Client: The target is a short-chain dehydrogenase from Gammaproteobacteria.

Target sequence: MTQPSHTAFITGASSGIGAIYAERLAARGYNLILAARREDRLQALADQLQARYAIQASILKADLSEEHGIAAVEQRLQQDPAIDLFINNAGTAKLAGFLASTPREHQAIHTLNTTALLRLSYAALAAFTPRRRGR

Starting minibinder: EEEEEYSSDDLFVSLSYFVVGDDDGDIVIYFSITILEDNDNDDGDGFSYYEYNWAVVIDPSNDNEEIIELALEVAEEFVREFAEEARKQ

Folding the sequences together gives this model.
Amino acid sequence: MTQPSHTAFITGASSGIGAIYAERLAARGYNLILAARREDRLQALADQLQARYAIQASILKADLSEEHGIAAVEQRLQQDPAIDLFINNAGTAKLAGFLASTPREHQAIHTLNTTALLRLSYAALAAFTPRRRGR
Amino acid sequence: EEEEEYSSDDLFVSLSYFVVGDDDGDIVIYFSITILEDNDNDDGDGFSYYEYNWAVVIDPSNDNEEIIELALEVAEEFVREFAEEARKQ
């Protein structure tokens, strides 16, 4: 009668919105995979959540501004069938001095950030969909 | 599709989200928080613009209503923390 545990994969997990998700999901009993650029901050967060809650947390160093960082997250989504929730917290755009940047600069930053959002959400749906259809 | 706005003397905050589902029960929720911070820094712009976008992708093994409620709580907490940090500056 053991129920399957849930596993959430969270990008941008070391601060801000991602860190809030990490704590709230850990409190709800989710095991975690935490991805961000700063491996040391990820490990500290993972250790903290495991010490505080009865869950397991692992880390993945990934820089989502880089192709190989996006690919690493895509690969983990494809390879780990335990993942059943994905928090795709791709890139934050801070455009200080809105008129100090050109429209093309704004467009370029926006395109870069939304590309990671689109690709990784697609990869998660693709990974989840075959498992559901096989049930 | 839903939208909330928050404003104060120096901040305007917009939170929007929309849910996309399919016949198989897949759910993707797209969130956007836009913050305009009005400041008297006169380097010629007068505003700081922040945009936070994320998605939550939910396998049907989860309780969708519970995850949606959690996502809204996270967004609210983030906006509250942002507003508190802005007041300290």

Consultant: The structures and binding changes all come from a model's predictions for each variant, not from measurement.

Client: The first round changes the binder's aspartate 26 to glutamate and valine 56 to tryptophan. Asp26, on the second strand, touches target Leu125 and hydrogen-bonds to Thr129; Val56, on the third, meets target Ile87.

Consultant: The pair is predicted to be harmful. Glu26 loses the hydrogen bond and only grazes the target. Trp56 reaches target Tyr21 and Leu85 as well as Ile87, but nearby contacts rearrange, which suggests crowding. Either substitution could be responsible.

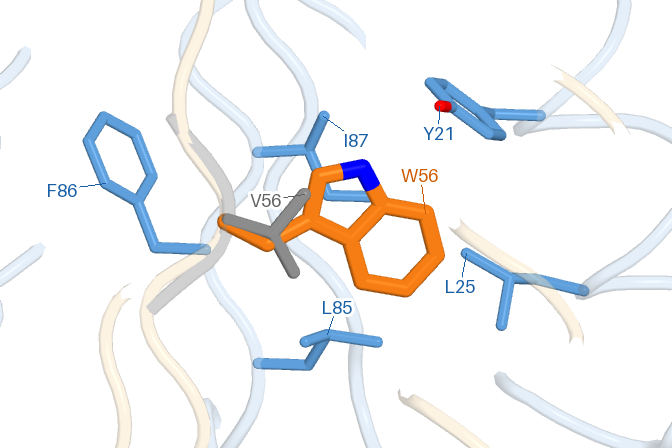
Valine 56 to tryptophan near target Tyr21, Leu85 and Ile87, with the old side chain gray, the new one orange and target residues blue. Dashes in these pictures mark polar contacts in a single prediction; the text goes by what most predictions agree on, which may be fewer bonds.

Client: What about aspartate 26 to asparagine alone, at that same contact with target Leu125 and Thr129?

Consultant: That is predicted to be helpful, and it becomes the reference. Asn26 keeps both contacts and adds a hydrogen bond to target Arg132. A neutral amide of the same length may sit more comfortably than a charge beside the leucine.

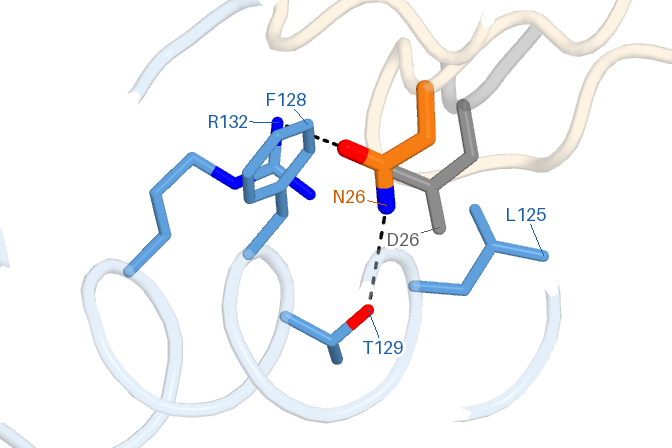
Aspartate 26 to asparagine, with target Leu125, Phe128, Thr129 and Arg132.

Client: Next is asparagine 62 to isoleucine. This loop residue hydrogen-bonds to target Tyr30 and the backbone of Asp84.

Consultant: The prediction is harmful. Ile62 lies against target His6, Asp84 and Leu85 but cannot make those bonds, and binder Ser61 and Ile58 lose contacts too. The loop may be less well seated in this design.

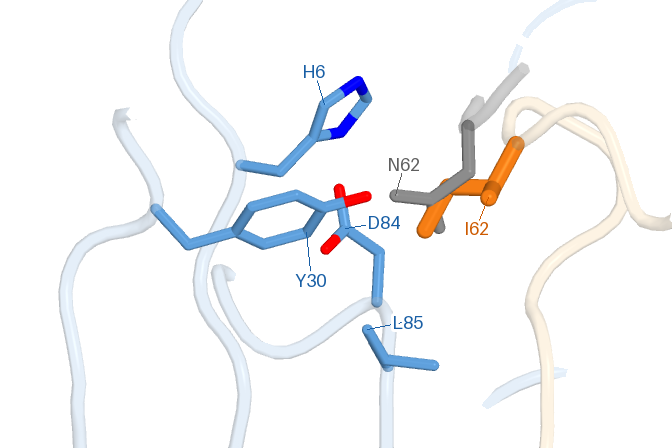
Asparagine 62 to isoleucine, with target His6, Tyr30, Asp84 and Leu85.

Client: And valine 57 to proline? On the third strand, Val57 pairs its backbone with target Phe86, while its side chain meets Phe86, Ser121, Ala124, Leu125 and Phe128.

Consultant: It is predicted to be very harmful, and the model finds no reliable way to place the binder. Proline has no backbone NH to donate and fits poorly in a strand, so it probably breaks the pairing between the proteins.

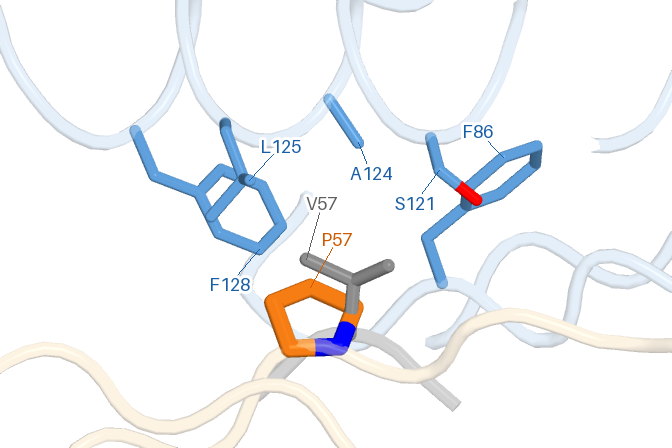
Valine 57 to proline, overlaid on the earlier pose, with target Phe86, Ser121, Ala124, Leu125 and Phe128.

Client: Valine 20 to glutamate is on the binder's first strand, where the valine has no consistent contact with the target.

Consultant: This one is predicted to be harmless, and the reference stays. Glu20 also stays clear of the target. The links from binder Asp24 and Asn26 to target Arg133 and Arg132 disappear, so they seem dispensable.

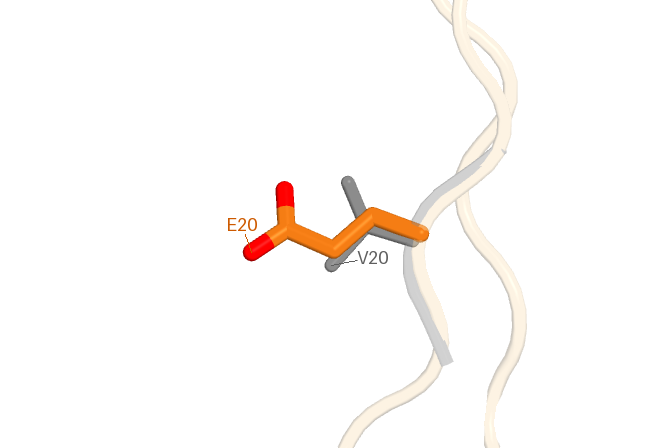
Valine 20 to glutamate, with no target residue near enough to show.

Client: How does valine 74 to tyrosine fare? Val74 is on the binder's helix, against target Ile20 and Tyr21.

Consultant: It is predicted to be severely harmful, leaving no trustworthy bound arrangement. The helix lies close to the target here, and a space that suits valine probably cannot take an aromatic ring.

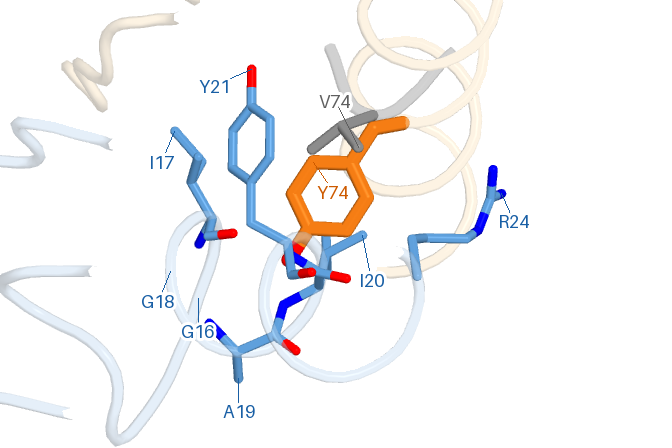
Valine 74 to tyrosine, overlaid on the earlier pose, with target Ile17, Ile20, Tyr21 and Arg24.

Client: Now serine 48 to leucine, early in the third strand, where the serine just brushes target Gly97.

Consultant: The prediction is harmless, with no gain. Leu48 touches target Ala96, but a small contact at the fringe apparently adds little.

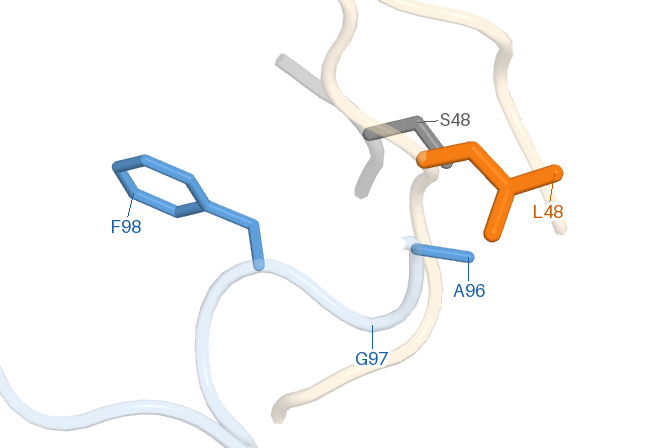
Serine 48 to leucine, with target Ala96, Gly97 and Phe98.

Client: Further along that strand comes tyrosine 52 to arginine. The ring rests against target Ile17 and Thr92.

Consultant: That is predicted to be strongly harmful. Arg52 hydrogen-bonds to target Asn89, but the ring's contacts are gone, the binder shifts, and its Glu51 loses backbone pairing with target Ala93. A flexible, charged side chain seems a poor replacement for a broad aromatic face.

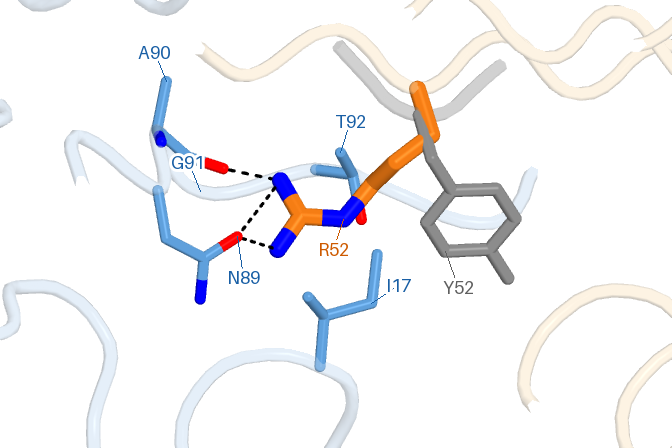
Tyrosine 52 to arginine, with target Ile17, Asn89 and Thr92.

Client: What happens with alanine 71 to glutamate? This helix residue touches target Tyr21.

Consultant: It comes out as harmful in the prediction. Glu71 gains a hydrogen bond to that tyrosine, but binder Val56 loses touch with it. Fitting a long, charged side chain into these close quarters probably costs more than the bond returns.

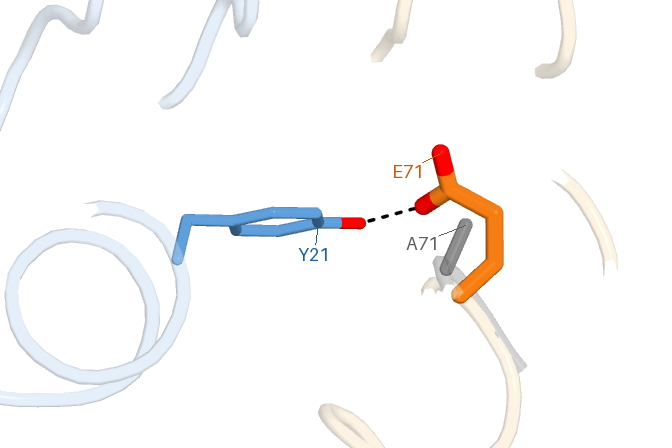
Alanine 71 to glutamate, with target Tyr21.

Client: Take aspartate 45 to tyrosine, in a binder loop that skims target Gly97 and Ala100.

Consultant: It is predicted to be harmless but no improvement. Tyr45 finds no lasting partner on the target, so its larger surface seems to go unused.

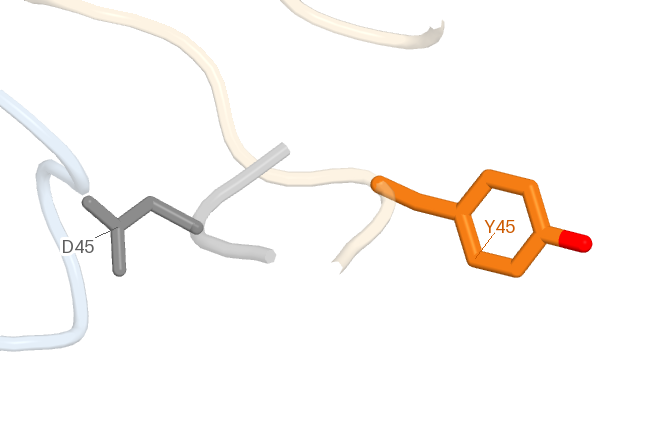
Aspartate 45 to tyrosine, with the old binder overlaid on the new pose and no target residue near enough to show.

Client: Then leucine 70 to isoleucine, on the helix. Leu70 nestles among target Arg24, Leu25 and Arg28.

Consultant: The swap is predicted to be harmful. Ile70 keeps target Leu25 and Arg28 but loses Arg24. Isoleucine is just as hydrophobic but branches nearer the backbone, so shape is the likely problem.

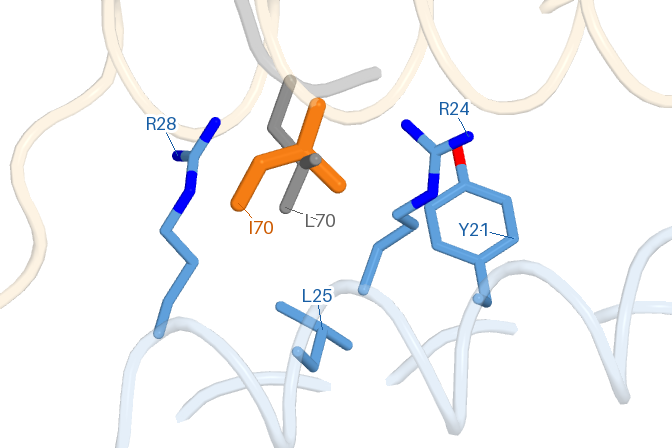
Leucine 70 to isoleucine, with target Tyr21, Arg24, Leu25 and Arg28.

Client: This round combines tyrosine 50 to leucine and glutamate 51 to aspartate, on the third strand. Tyr50 leans on target Lys94, and Glu51 pairs its backbone with target Ala93.

Consultant: Together they are predicted to be harmless, leaving the reference in place. Leu50 touches target Ala93, Lys94 and Leu95. Asp51 loses the pairing, while binder Tyr49 forms a backbone bond with target Ala96. This end of the strand seems able to trade one arrangement for another.

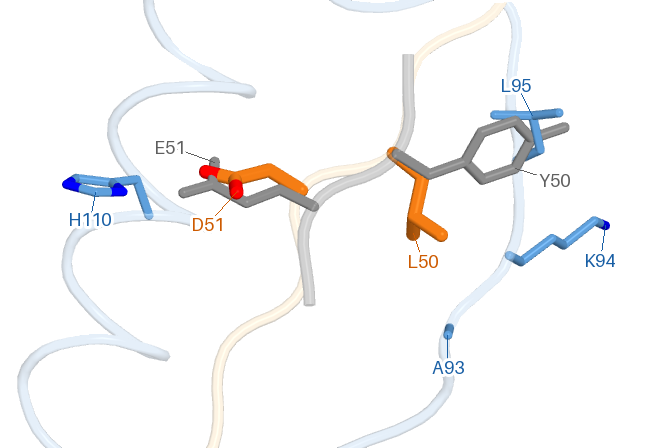
Tyrosine 50 to leucine and glutamate 51 to aspartate, with target Ala93, Lys94 and Leu95.

Client: Another pair is aspartate 59 to serine and glutamate 81 to arginine. Asp59, in a loop, shares a backbone bond with target Asp84 and touches it and Phe128. Glu81, on the helix, grazes target Ile20.

Consultant: The combination is predicted to be helpful, and both substitutions enter the reference. Ser59 keeps the old contacts and adds a hydrogen bond to the backbone of target Asp84, while Arg81 settles against target Ile20. Removing a negative charge beside an aspartate may help, as may the fuller contact with the isoleucine, but their effects cannot be separated.

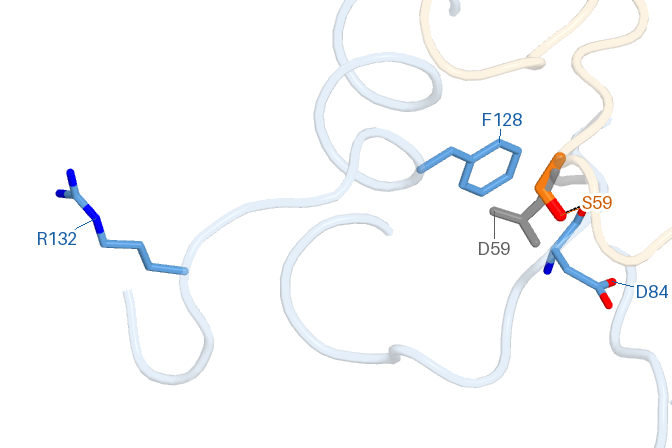
Aspartate 59 to serine, with target Asp84, Phe128 and Arg132.

Client: Back at the helix contact with target Tyr21, what about alanine 71 to serine?

Consultant: Serine is predicted to be helpful and is carried forward. It stays against the tyrosine and hydrogen-bonds to it. Glutamate makes such a bond too, and both variants lose the contact from binder Val56 to that ring, so serine's advantage probably lies in being small and uncharged.

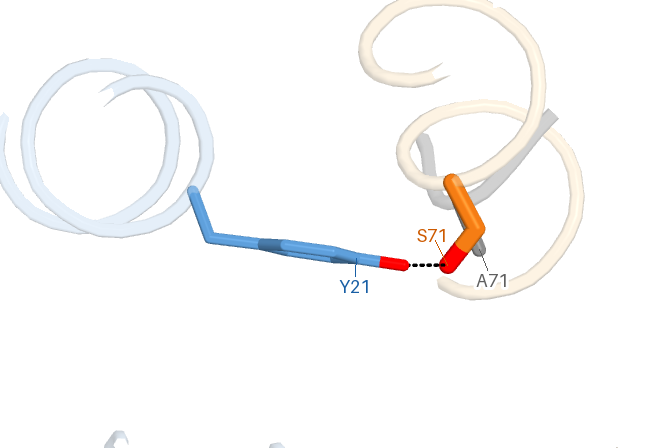
Alanine 71 to serine, with target Tyr21.

Client: Asparagine 62 to isoleucine comes up again, on the current reference. Asn62 still hydrogen-bonds to target Tyr30 and the Asp84 backbone.

Consultant: This time it is predicted to be harmless, though not kept. Ile62 touches target Tyr30 as well as His6, Asp84 and Leu85, and its neighbors retain their contacts. Binder Ser59 may now steady the loop, though other positions have changed too. The value of the asparagine's bonds appears to depend on context.

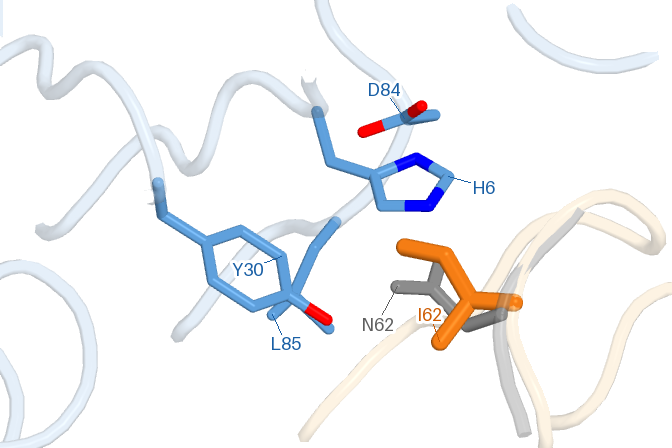
Asparagine 62 to isoleucine, with target His6, Tyr30, Asp84 and Leu85.

Client: On the binder's second strand, its own Tyr30 touches target Leu117. What does tyrosine 30 to phenylalanine do?

Consultant: The predicted effect is neutral. Phe30 only brushes target Leu117 and Ser121, which suggests that neither the hydroxyl nor a snug fit matters much here.

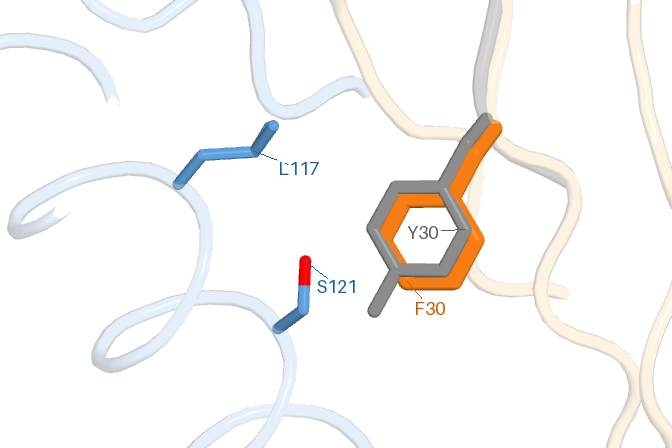
Binder tyrosine 30 to phenylalanine, with target Leu117 and Ser121.

Client: And glutamate 51 to glutamine, where the binder's backbone pairs with target Ala93?

Consultant: That is predicted to be harmless as well. Gln51 makes only glancing contact with target Thr92 and Ala93. As in the round with aspartate here, the pairing fades at no evident cost.

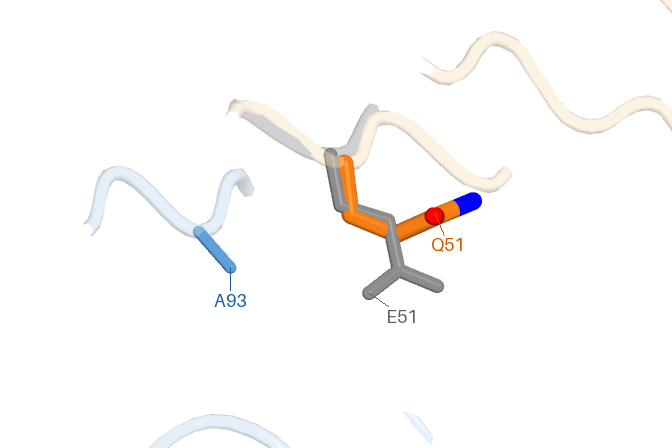
Glutamate 51 to glutamine, with target Ala93.

Client: Next come aspartate 23 to glutamate and glycine 46 to aspartate, both in binder loops with no regular target contact.

Consultant: The pair is predicted to be neutral. Glu23 remains free, while Asp46 hydrogen-bonds to the backbone of target Phe98 and Leu99 and touches the leucine. The new contacts don't explain the lack of gain, and the reference stands.

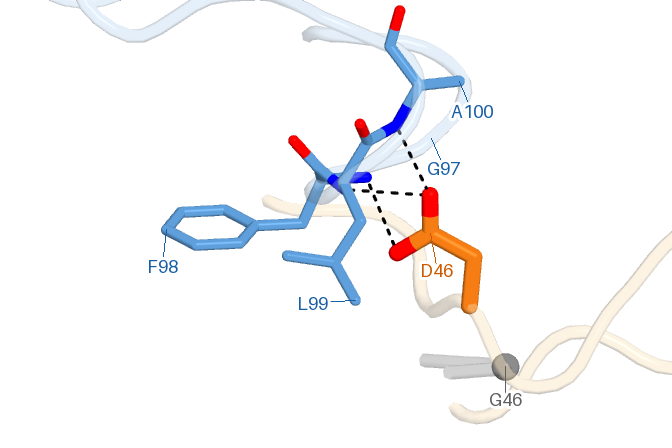
Glycine 46 to aspartate, with target Gly97, Phe98, Leu99 and Ala100.

Client: What of serine 61 to aspartate with glutamate 76 to phenylalanine? Ser61, in a loop, hydrogen-bonds to target Asp84; Glu76, on the helix, has no stable target contact.

Consultant: They are predicted to be harmless, and neither is kept. Asp61 replaces the hydrogen bond with a like charge near target Asp84, and Phe76 stays off the target. Exposure to water may soften the repulsion.

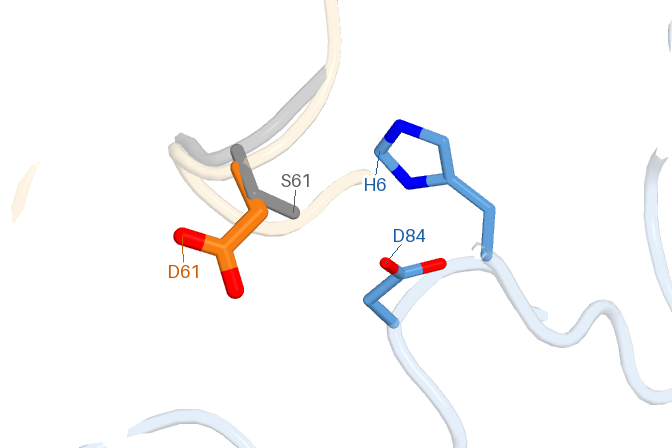
Serine 61 to aspartate, with target His6 and Asp84.

Client: Which design comes out best overall?

Consultant: The one combining aspartate 26 to asparagine, aspartate 59 to serine, alanine 71 to serine and glutamate 81 to arginine. It is predicted to bind far better than the start, and the model is confident of its interface.

Final sequence: EEEEEYSSDDLFVSLSYFVVGDDDGNIVIYFSITILEDNDNDDGDGFSYYEYNWAVVISPSNDNEEIIELSLEVAEEFVRRFAEEARKQ

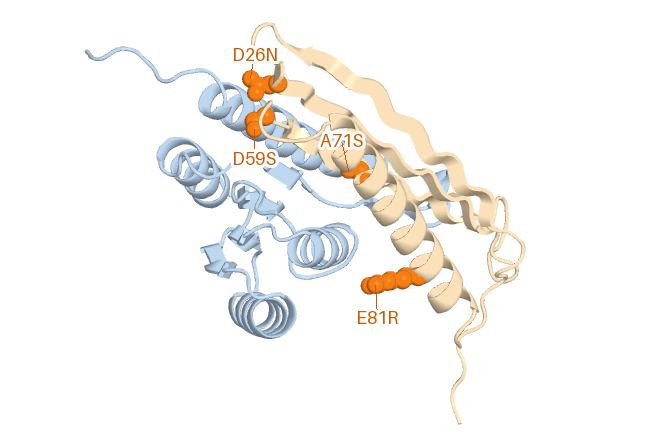
The final complex, with the target pale blue, the binder pale orange and side chains that differ from the start as orange spheres.

Client: So what does this target want from a binder?

Consultant: The predictions favor a strand that extends the target's sheet, with binder Ala55 and Val57 pairing with target Asn88 and Phe86. Val57 also supplies a compact hydrophobic side chain toward target Ala124, Leu125 and Phe128. The aromatic binder residues Tyr52 and Trp54 cover target Ile17, although Trp54 itself is untested.

Alongside, they favor a closely fitted helix: leucine at binder position 70 against target Arg24, Leu25 and Arg28, a small, uncharged hydrogen-bonding residue at 71 for target Tyr21, and a compact valine at 74 against target Ile20 and Tyr21. The binder's Glu66, Glu73 and Glu77, also untested, form salt bridges with those arginines. Asparagine is favored at binder position 26, as is serine at 59 together with arginine at 81.

They argue against proline in the paired strand, arginine at binder position 52, glutamate at 71, isoleucine at 70 and a bulky ring at 74. Changes at the fringe, around binder positions 45 to 51, are tolerated but bring no predicted gain, even when they add contacts.